Substitutions in a nanobody against glutaredoxin-1

The target was glutaredoxin-1 from Neocopepoda: MTNKDKSYVEGQIKSKKVFVISKTYCPFATKAKDVLKKYDISPENIEILEIDGSEFCEEIQDYMKSLTGARTVPRVFIGGECIGGGSETESLHKSKKLEPMLKNVGAI

The starting nanobody, numbered sequentially along its chain, was: QVQLVESGGGSVQAGGSLRLSCAASGVTSSDYGMGWFRQAPGKQREFVAAIDVGDGKTYYADSVKGRFTITRDNAKNTMYLQMDSLKPEDTAVYYCNAYVENANGKEEEYWGQGTQVTVSS

Folding the sequences together gives this model.
């Protein structure tokens, strides 16, 4: 049984082409997920972790603060690098920069 | 700059009702989420309910569905949690939470101070 704690999150950031820290009720997280759905990313290339019910929720958010400068959800990683939250993800999509980033890491 | 102020906590008998309020000030965006979390002594903080201010979608933890109702007064920037059919296991400190876009376009998370709800058998 795998605990989805800080160590799990660190591993997913390093190994997944697209990784998203999310909360089910957060409108900015929903925005990021809806944008990413437009690209038909293969399931093996994307992992979305909903942390709102997790006992590690605050631990993960604290880790996100130390790693990326923000503890809020969403935190969106492409190729192991944080691109920001929902607003940044949407901005990259609207400016047509998100598709090249996804292709570059092989997510699409 | 964003402040969240909870009110409406108190003591009630099992089966009773309470209504919590969370007034938000300093919010300049119309697209944000607000919600309630609770924490009982010795337990993890857990999600209760949330509302997306932009589209009005509501979310509830399974343990409160059908008993709690979250609503919002847009004119007052105030969220309400109507808690009906209260049970002793609902006893906790209830915290208001918000995800708000700040002036720099970055998402920020805010918490209120908490309000105590005590349900006695």
């Amino acid at each position: 049984m795998t605990n989805k704690d800080k160590s799990y999150v660190e591993g997913q950031i390093k190994s997944k082409k697209v990784f998203v820290i999310s909360k089910t009720y957060c409108p900015f997280a929903t925005k990021a997920k809806d944008v990413l759905k437009k690209y038909d990313i293969s399931p093996e290339n994307i992992e979305i972790l909903e942390i709102d019910g997790s006992e590690f929720c605050e631990e993960i958010q604290d880790y996100m603060k130390s790693l990326t400068g923000a503890r809020t959800v969403p935190r969106v990683f492409i190729g192991g690098e944080c691109i920001g939250g929902g607003s940044e993800t949407e901005s990259l999509h609207k400016s047509k920069k998100l598709e090249p980033m996804l292709k570059n890491v092989g997510a699409i | 700059q964003v402040q969240l102020v909870e009110s409406g906590g108190g003591s009630v008998q099992a089966g009773g009702s309470l209504r919590l309020s969370c007034a938000a000030s300093g919010v300049t965006s119309s697209d944000y989420g607000m919600g309630w979390f609770r924490q009982a002594p010795g337990k993890q903080r857990e999600f209760v309910a949330a509302i997306d201010v932009g589209d009005g979608k509501t979310y509830y933890a399974d343990s409160v569905k059908g008993r709690f109702t979250i609503t919002r007064d847009n004119a007052k920037n105030t969220m309400y949690l109507q808690m009906d059919s209260l049970k002793p296991e609902d006893t906790a400190v209830y915290y208001c939470n918000a995800y708000v876009e700040n002036a720099n376009g970055k998402e920020e998370e805010y918490w209120g101070q908490g309000t105590q709800v005590t349900v006695s058998s």

All structures and binding effects described here were computed, and none was measured.

The first variant carried D31F+G33Q+E109V, and its predicted binding was weaker than that of the start. It enlarged two CDR1 residues and removed a negative charge from each of CDR1 and CDR3. Neither design could be placed reliably on the target, so contacts offered no explanation, and the start remained the incumbent.

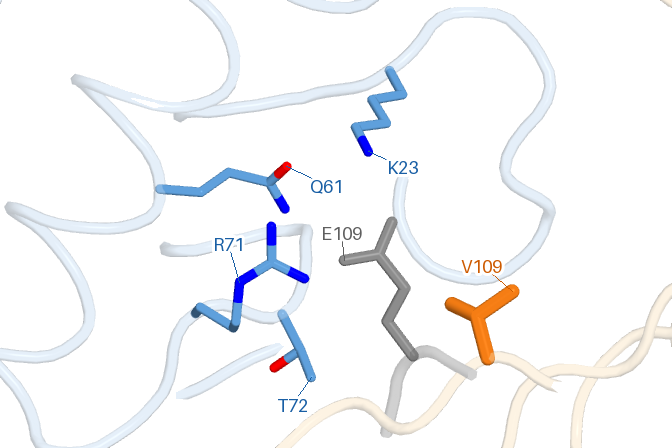
E109V near target Lys23, Gln61, Arg71 and Thr72, with the old side chain in gray, the new one in orange and target residues in blue. These views use one predicted model apiece and draw its polar contacts as dashes; only those that persist from model to model count as bonds in the text.

E107T, also in CDR3, was expected to hurt. A long acidic side chain became short and neutral, but with the binding mode still unsettled, the cause was unclear.

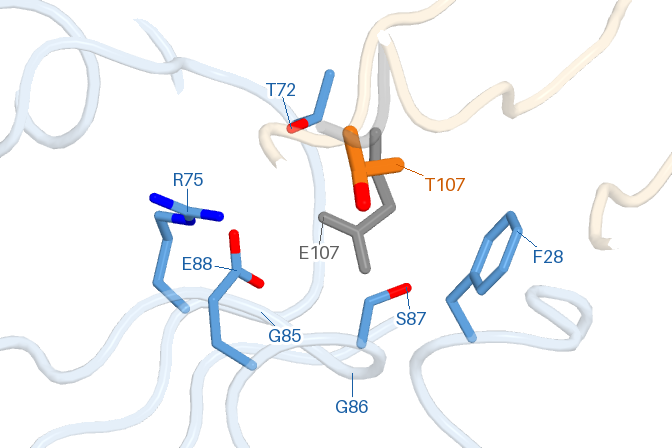
E107T near target Phe28, Gly86 and Ser87.

With D52R+D55G+E101R, predicted binding was much stronger, and a well-defined complex emerged. In CDR2, Arg52 lay against target Pro27 and hydrogen-bonded to target Thr30, while Gly55 made no lasting contact. In CDR3, Arg101 rested on target Phe28 and hydrogen-bonded to target Ser87. Arginine can cover a ring while donating hydrogen bonds, which plausibly suited both sites, although no single substitution could be credited. This variant became the incumbent.

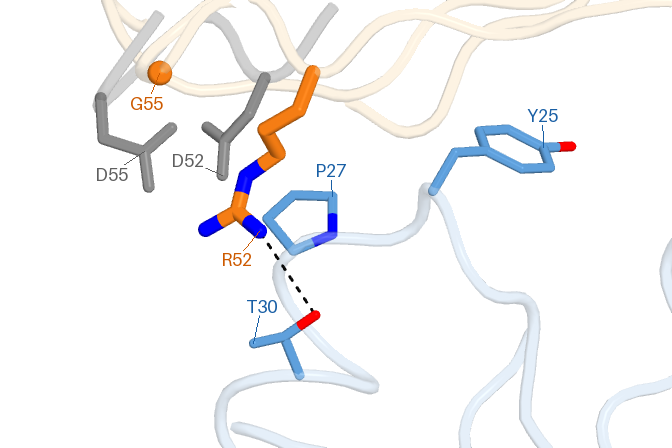
D52R and D55G with target Tyr25, Pro27 and Thr30.

R52Y+Y59F+G105S made predicted binding much weaker. In the incumbent, Arg52 engaged target Pro27 and Thr30, CDR2 Tyr59 touched target Thr24 and Tyr25 and hydrogen-bonded to the former's backbone, and CDR3 Gly105 grazed target Ser87. The variant had no dependable placement, leaving the responsible substitution unknown.

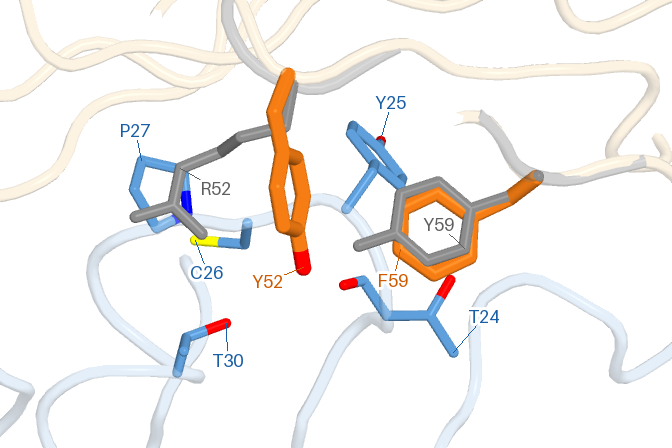
R52Y and Y59F, overlaid on the earlier design's pose, with target Thr24, Tyr25, Pro27 and Thr30.

D31V in CDR1 was expected to hurt considerably. Asp31 had only brushed target Pro27, and valine made no consistent contact. Elsewhere, binder Tyr32 gained contact with target Pro27 and Phe28, and binder Arg52 hydrogen-bonded to the backbone of target Tyr25. However, binder Phe47 left target Asp52, and binder Tyr59 lost its hold on target Thr24. This suggested an unfavorable shift across the interface.

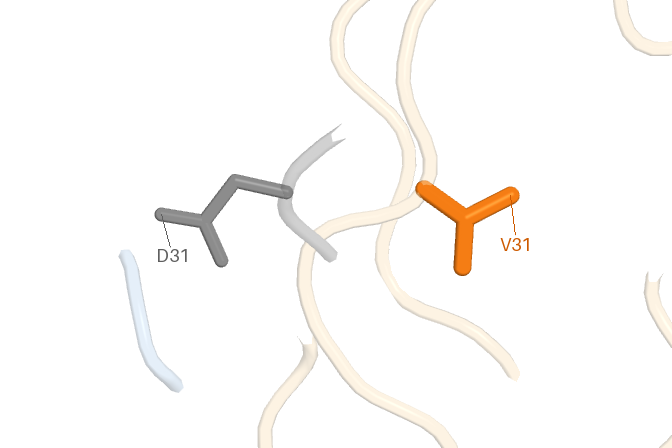
D31V, with the old binder overlaid on the new pose.

Predicted binding was stronger after E108D, which shortened a CDR3 side chain and kept its charge. Glu108 had skimmed target Thr72, and Asp108 only skimmed target Phe28 and Thr72. Framework Arg45 gained contact with target Glu58, while binder Glu107 lost a hydrogen bond to the backbone of target Gly86. The benefit may therefore have been indirect. The substitution was carried forward.

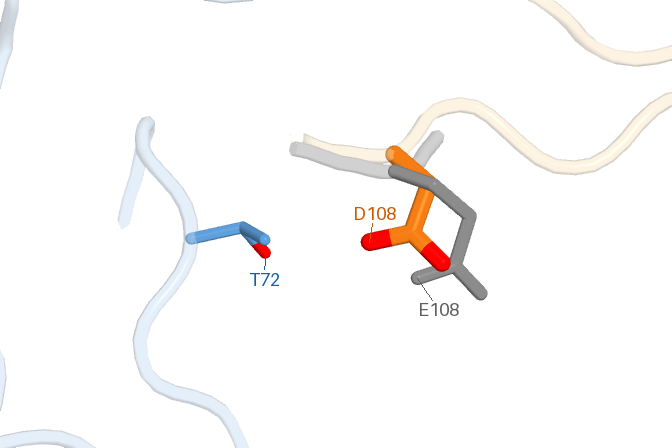
E108D beside target Thr72.

Y99L in CDR3 was expected to help. Tyr99 had hydrogen-bonded to target Lys23 and Gln61 and pressed against target Lys23, Tyr25, Cys26, Phe28, Thr72 and Val73. Leucine kept only the packing with Lys23, Tyr25 and Cys26. In exchange, binder Asp31 settled against target Pro27, binder Arg101 against target Ser87, and the backbone of binder Gly105 hydrogen-bonded to that serine. The smaller hydrophobic residue may have let the surrounding loops fit better, and it joined the incumbent.

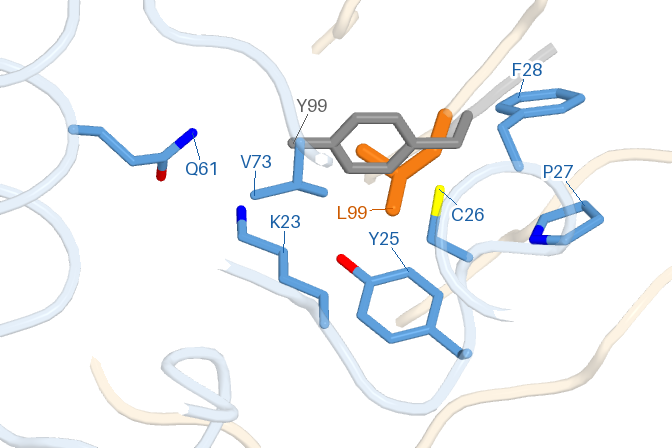
Y99L among target Lys23, Tyr25, Cys26, Phe28 and Gln61.

For D31N+Y59K+N97S, predicted binding was far weaker. All three original residues had touched the target: Asp31 at Pro27, Tyr59 at Thr24 and Tyr25, and CDR3 Asn97 through a hydrogen bond to Tyr25. No reliable complex emerged, possibly because two partners of target Tyr25 changed together.

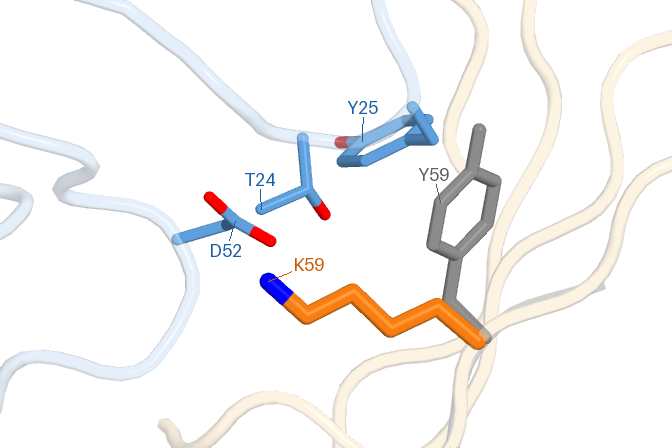
Y59K, overlaid on the earlier design's pose, with target Thr24, Tyr25 and Asp52.

Y59F alone left predicted binding about the same. Removing the hydroxyl cost the hydrogen bond to the backbone of target Thr24, but the ring still lay against target Thr24 and Tyr25. The ring thus seemed the more useful part, which cast suspicion on the other substitutions in R52Y+Y59F+G105S. The incumbent kept tyrosine.

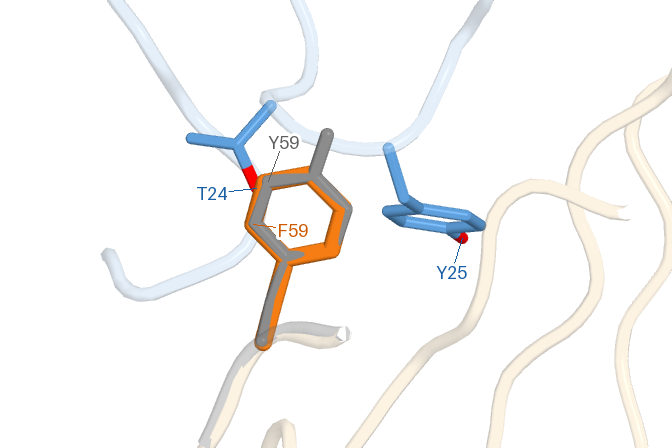
Y59F beside target Thr24 and Tyr25.

G105P was expected to hurt badly. The backbone hydrogen bond from this position to target Ser87 disappeared. Binder Arg101 also lost its packing against that serine, and binder Glu107 lost its packing against target Gly86 and its bond to the target Ser87 backbone. Proline lacks an amide hydrogen and restricts backbone shape, either of which could have disturbed CDR3.

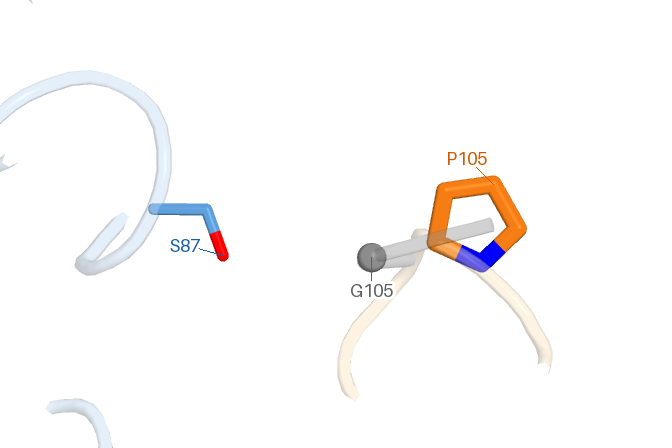
G105P beside target Ser87.

R101K gave weaker predicted binding. Lysine still touched target Phe28 and hydrogen-bonded to target Ser87, but lacked arginine's packing against that serine and its salt bridge with target Glu90. The backbone bond from binder Gly105 went too. Positive charge alone was apparently no substitute for arginine's reach and broad guanidinium group.

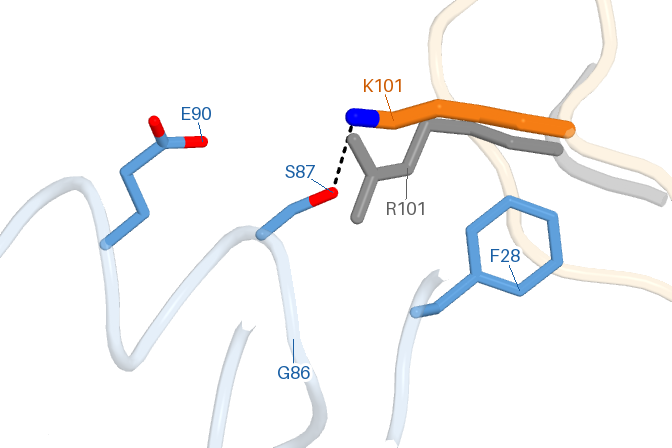
R101K with target Phe28, Gly86, Ser87 and Glu90.

G105K was expected to make little difference and was not kept. Lysine preserved glycine's backbone hydrogen bond to target Ser87. Set beside the proline result, this suggested that the position could accept a large side chain if its backbone remained available.

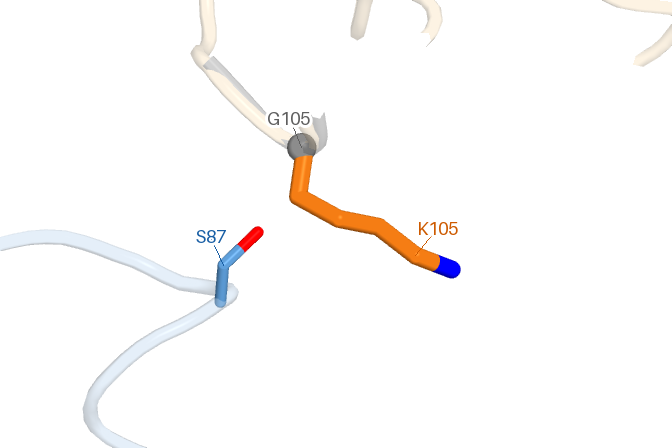
G105K beside target Ser87.

Predicted binding was much weaker with G33A+R52N+E107K, and the variant had no settled binding mode. Previously, Gly33 had grazed target Tyr25 and Pro27, and Arg52 had rested on that proline. Binder Glu107 had touched target Phe28 and Gly86 and hydrogen-bonded to the backbones of target Gly86 and Ser87 and to the serine's side chain. Backbone amides at the start of a helix suit a carboxylate, so lysine was plausibly a poor match, though its effect was not isolated.

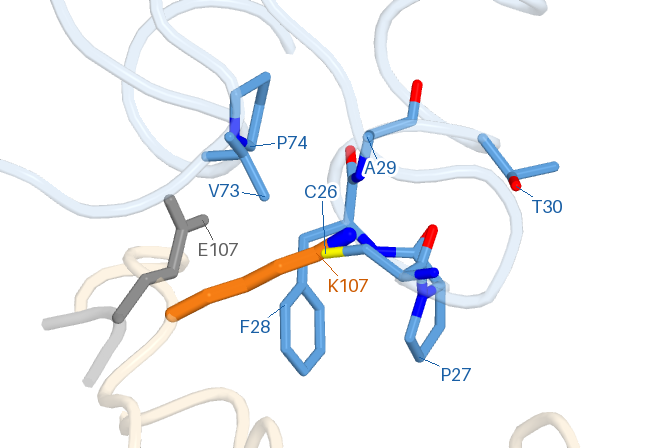
E107K, overlaid on the earlier design's pose, with target Cys26, Pro27, Phe28 and Val73.

D31H+Y32R+G105N was expected to hurt greatly. Asp31 had lain against target Pro27, Tyr32 had lightly touched target Pro27 and Phe28, and Gly105 had bonded to target Ser87. Placing arginine near those nonpolar rings may have been costly, but the modelled complex was too uncertain to tell.

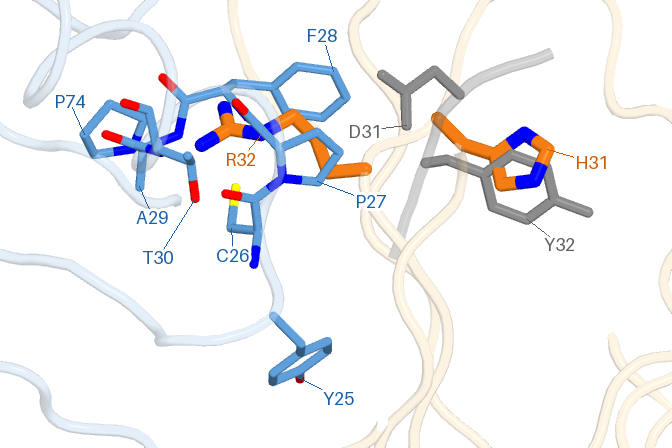
Y32R and D31H, overlaid on the earlier design's pose, with target Tyr25, Pro27 and Phe28.

After D31Y, predicted binding was essentially unchanged. Tyrosine kept the contact with target Pro27 and reached target Phe28, while binder Arg52 gained a hydrogen bond to the backbone of target Thr24. The extra contacts brought no clear advantage, and the incumbent retained Asp31.

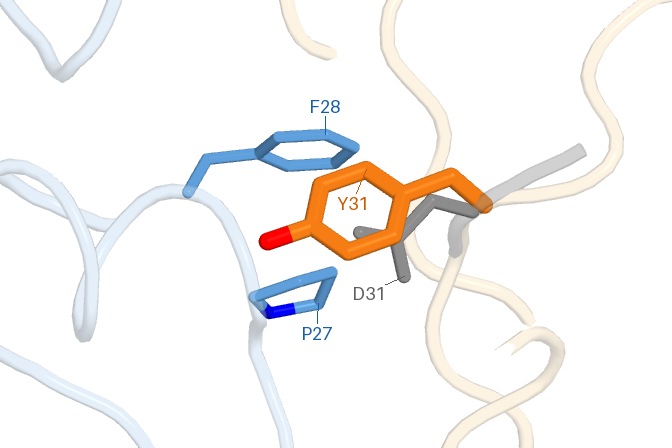
D31Y beside target Pro27 and Phe28.

M34I+L99D+N102L produced far weaker predicted binding. In CDR1, Ile34 lost methionine's faint contact with target Tyr25, while CDR3 position 102 made no lasting contact in either form. Asp99 only grazed target Lys23, Tyr25 and Cys26, where leucine had packed, along with target Phe28 and Val73. Binder Phe37 and Asn97 also let go of target Tyr25. A charge in leucine's place was a likely culprit, though it was not tested alone.

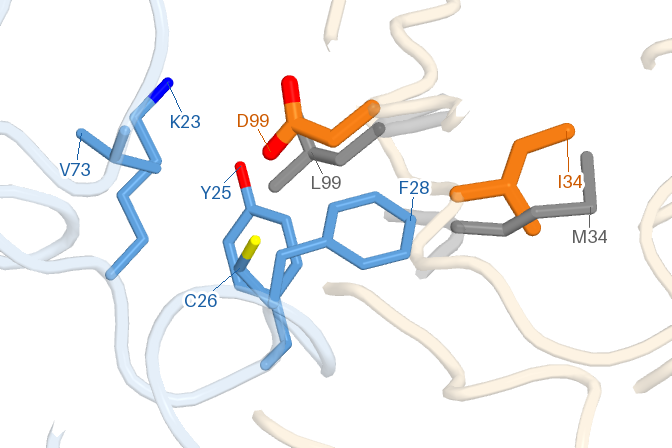
L99D and M34I with target Lys23, Tyr25, Cys26, Phe28 and Val73.

Y32N+L99Q+G105R was expected to hurt substantially. Asn32 skimmed target Pro27 and Phe28 as tyrosine had, and Arg105 kept the backbone bond to target Ser87. Gln99 held on to target Tyr25 but lost target Lys23 and Cys26. This again suggested a hydrophobic preference at binder position 99, although the other substitutions may have contributed.

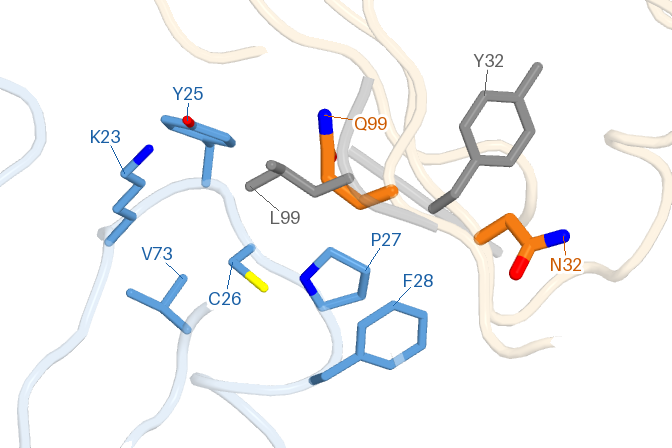
L99Q and Y32N with target Lys23, Tyr25, Cys26, Pro27 and Phe28.

With N97R, predicted binding was much weaker. Asn97 had hydrogen-bonded to target Tyr25, whereas the variant could not be placed with confidence. A long, charged side chain probably did not fit among the binder residues surrounding that tyrosine.

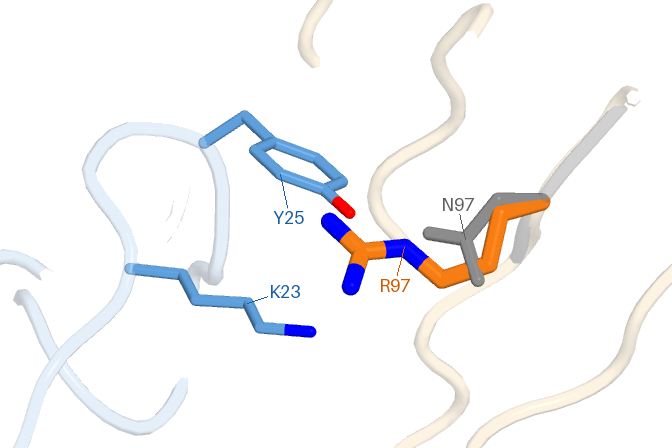
N97R, overlaid on the earlier design's pose, with target Lys23 and Tyr25.

The best design overall carried D52R+D55G+Y99L+E101R+E108D, and its predicted binding was far stronger than that of the start. Its sequence was: QVQLVESGGGSVQAGGSLRLSCAASGVTSSDYGMGWFRQAPGKQREFVAAIRVGGGKTYYADSVKGRFTITRDNAKNTMYLQMDSLKPEDTAVYYCNALVRNANGKEDEYWGQGTQVTVSS

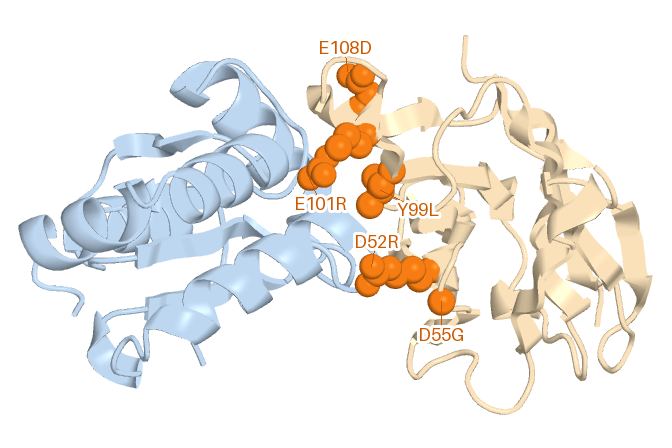
The whole final complex, with the target in pale blue, the binder in pale orange and side chains that differ from the start as orange spheres.

The predictions favored a binder that surrounded target Tyr25 with mostly nonpolar side chains: framework Phe37 and Phe47, Ala50, an aromatic ring at position 59 and leucine at 99, with compact Asn97 supplying a hydrogen bond. Binder Arg52 and either aspartate or tyrosine at 31 covered target Pro27. Around target Phe28, Gly86, Ser87 and Glu90, the favored binder offered arginine at 101, glutamate at 107 and a backbone free to hydrogen-bond at 105, with aspartate preferred to glutamate at 108. Salt bridges completed the modelled interface, from binder Arg45 to target Glu58 and from binder Glu109 to target Lys23 and Arg71.

In the binder, the predictions argued against valine at 31, arginine at 97, tyrosine at 99, lysine at 101, proline at 105 and threonine at 107. Aspartate or glutamine at 99, lysine at 107 and replacements for Arg52 also looked unfavorable, although that evidence came only from combined substitutions.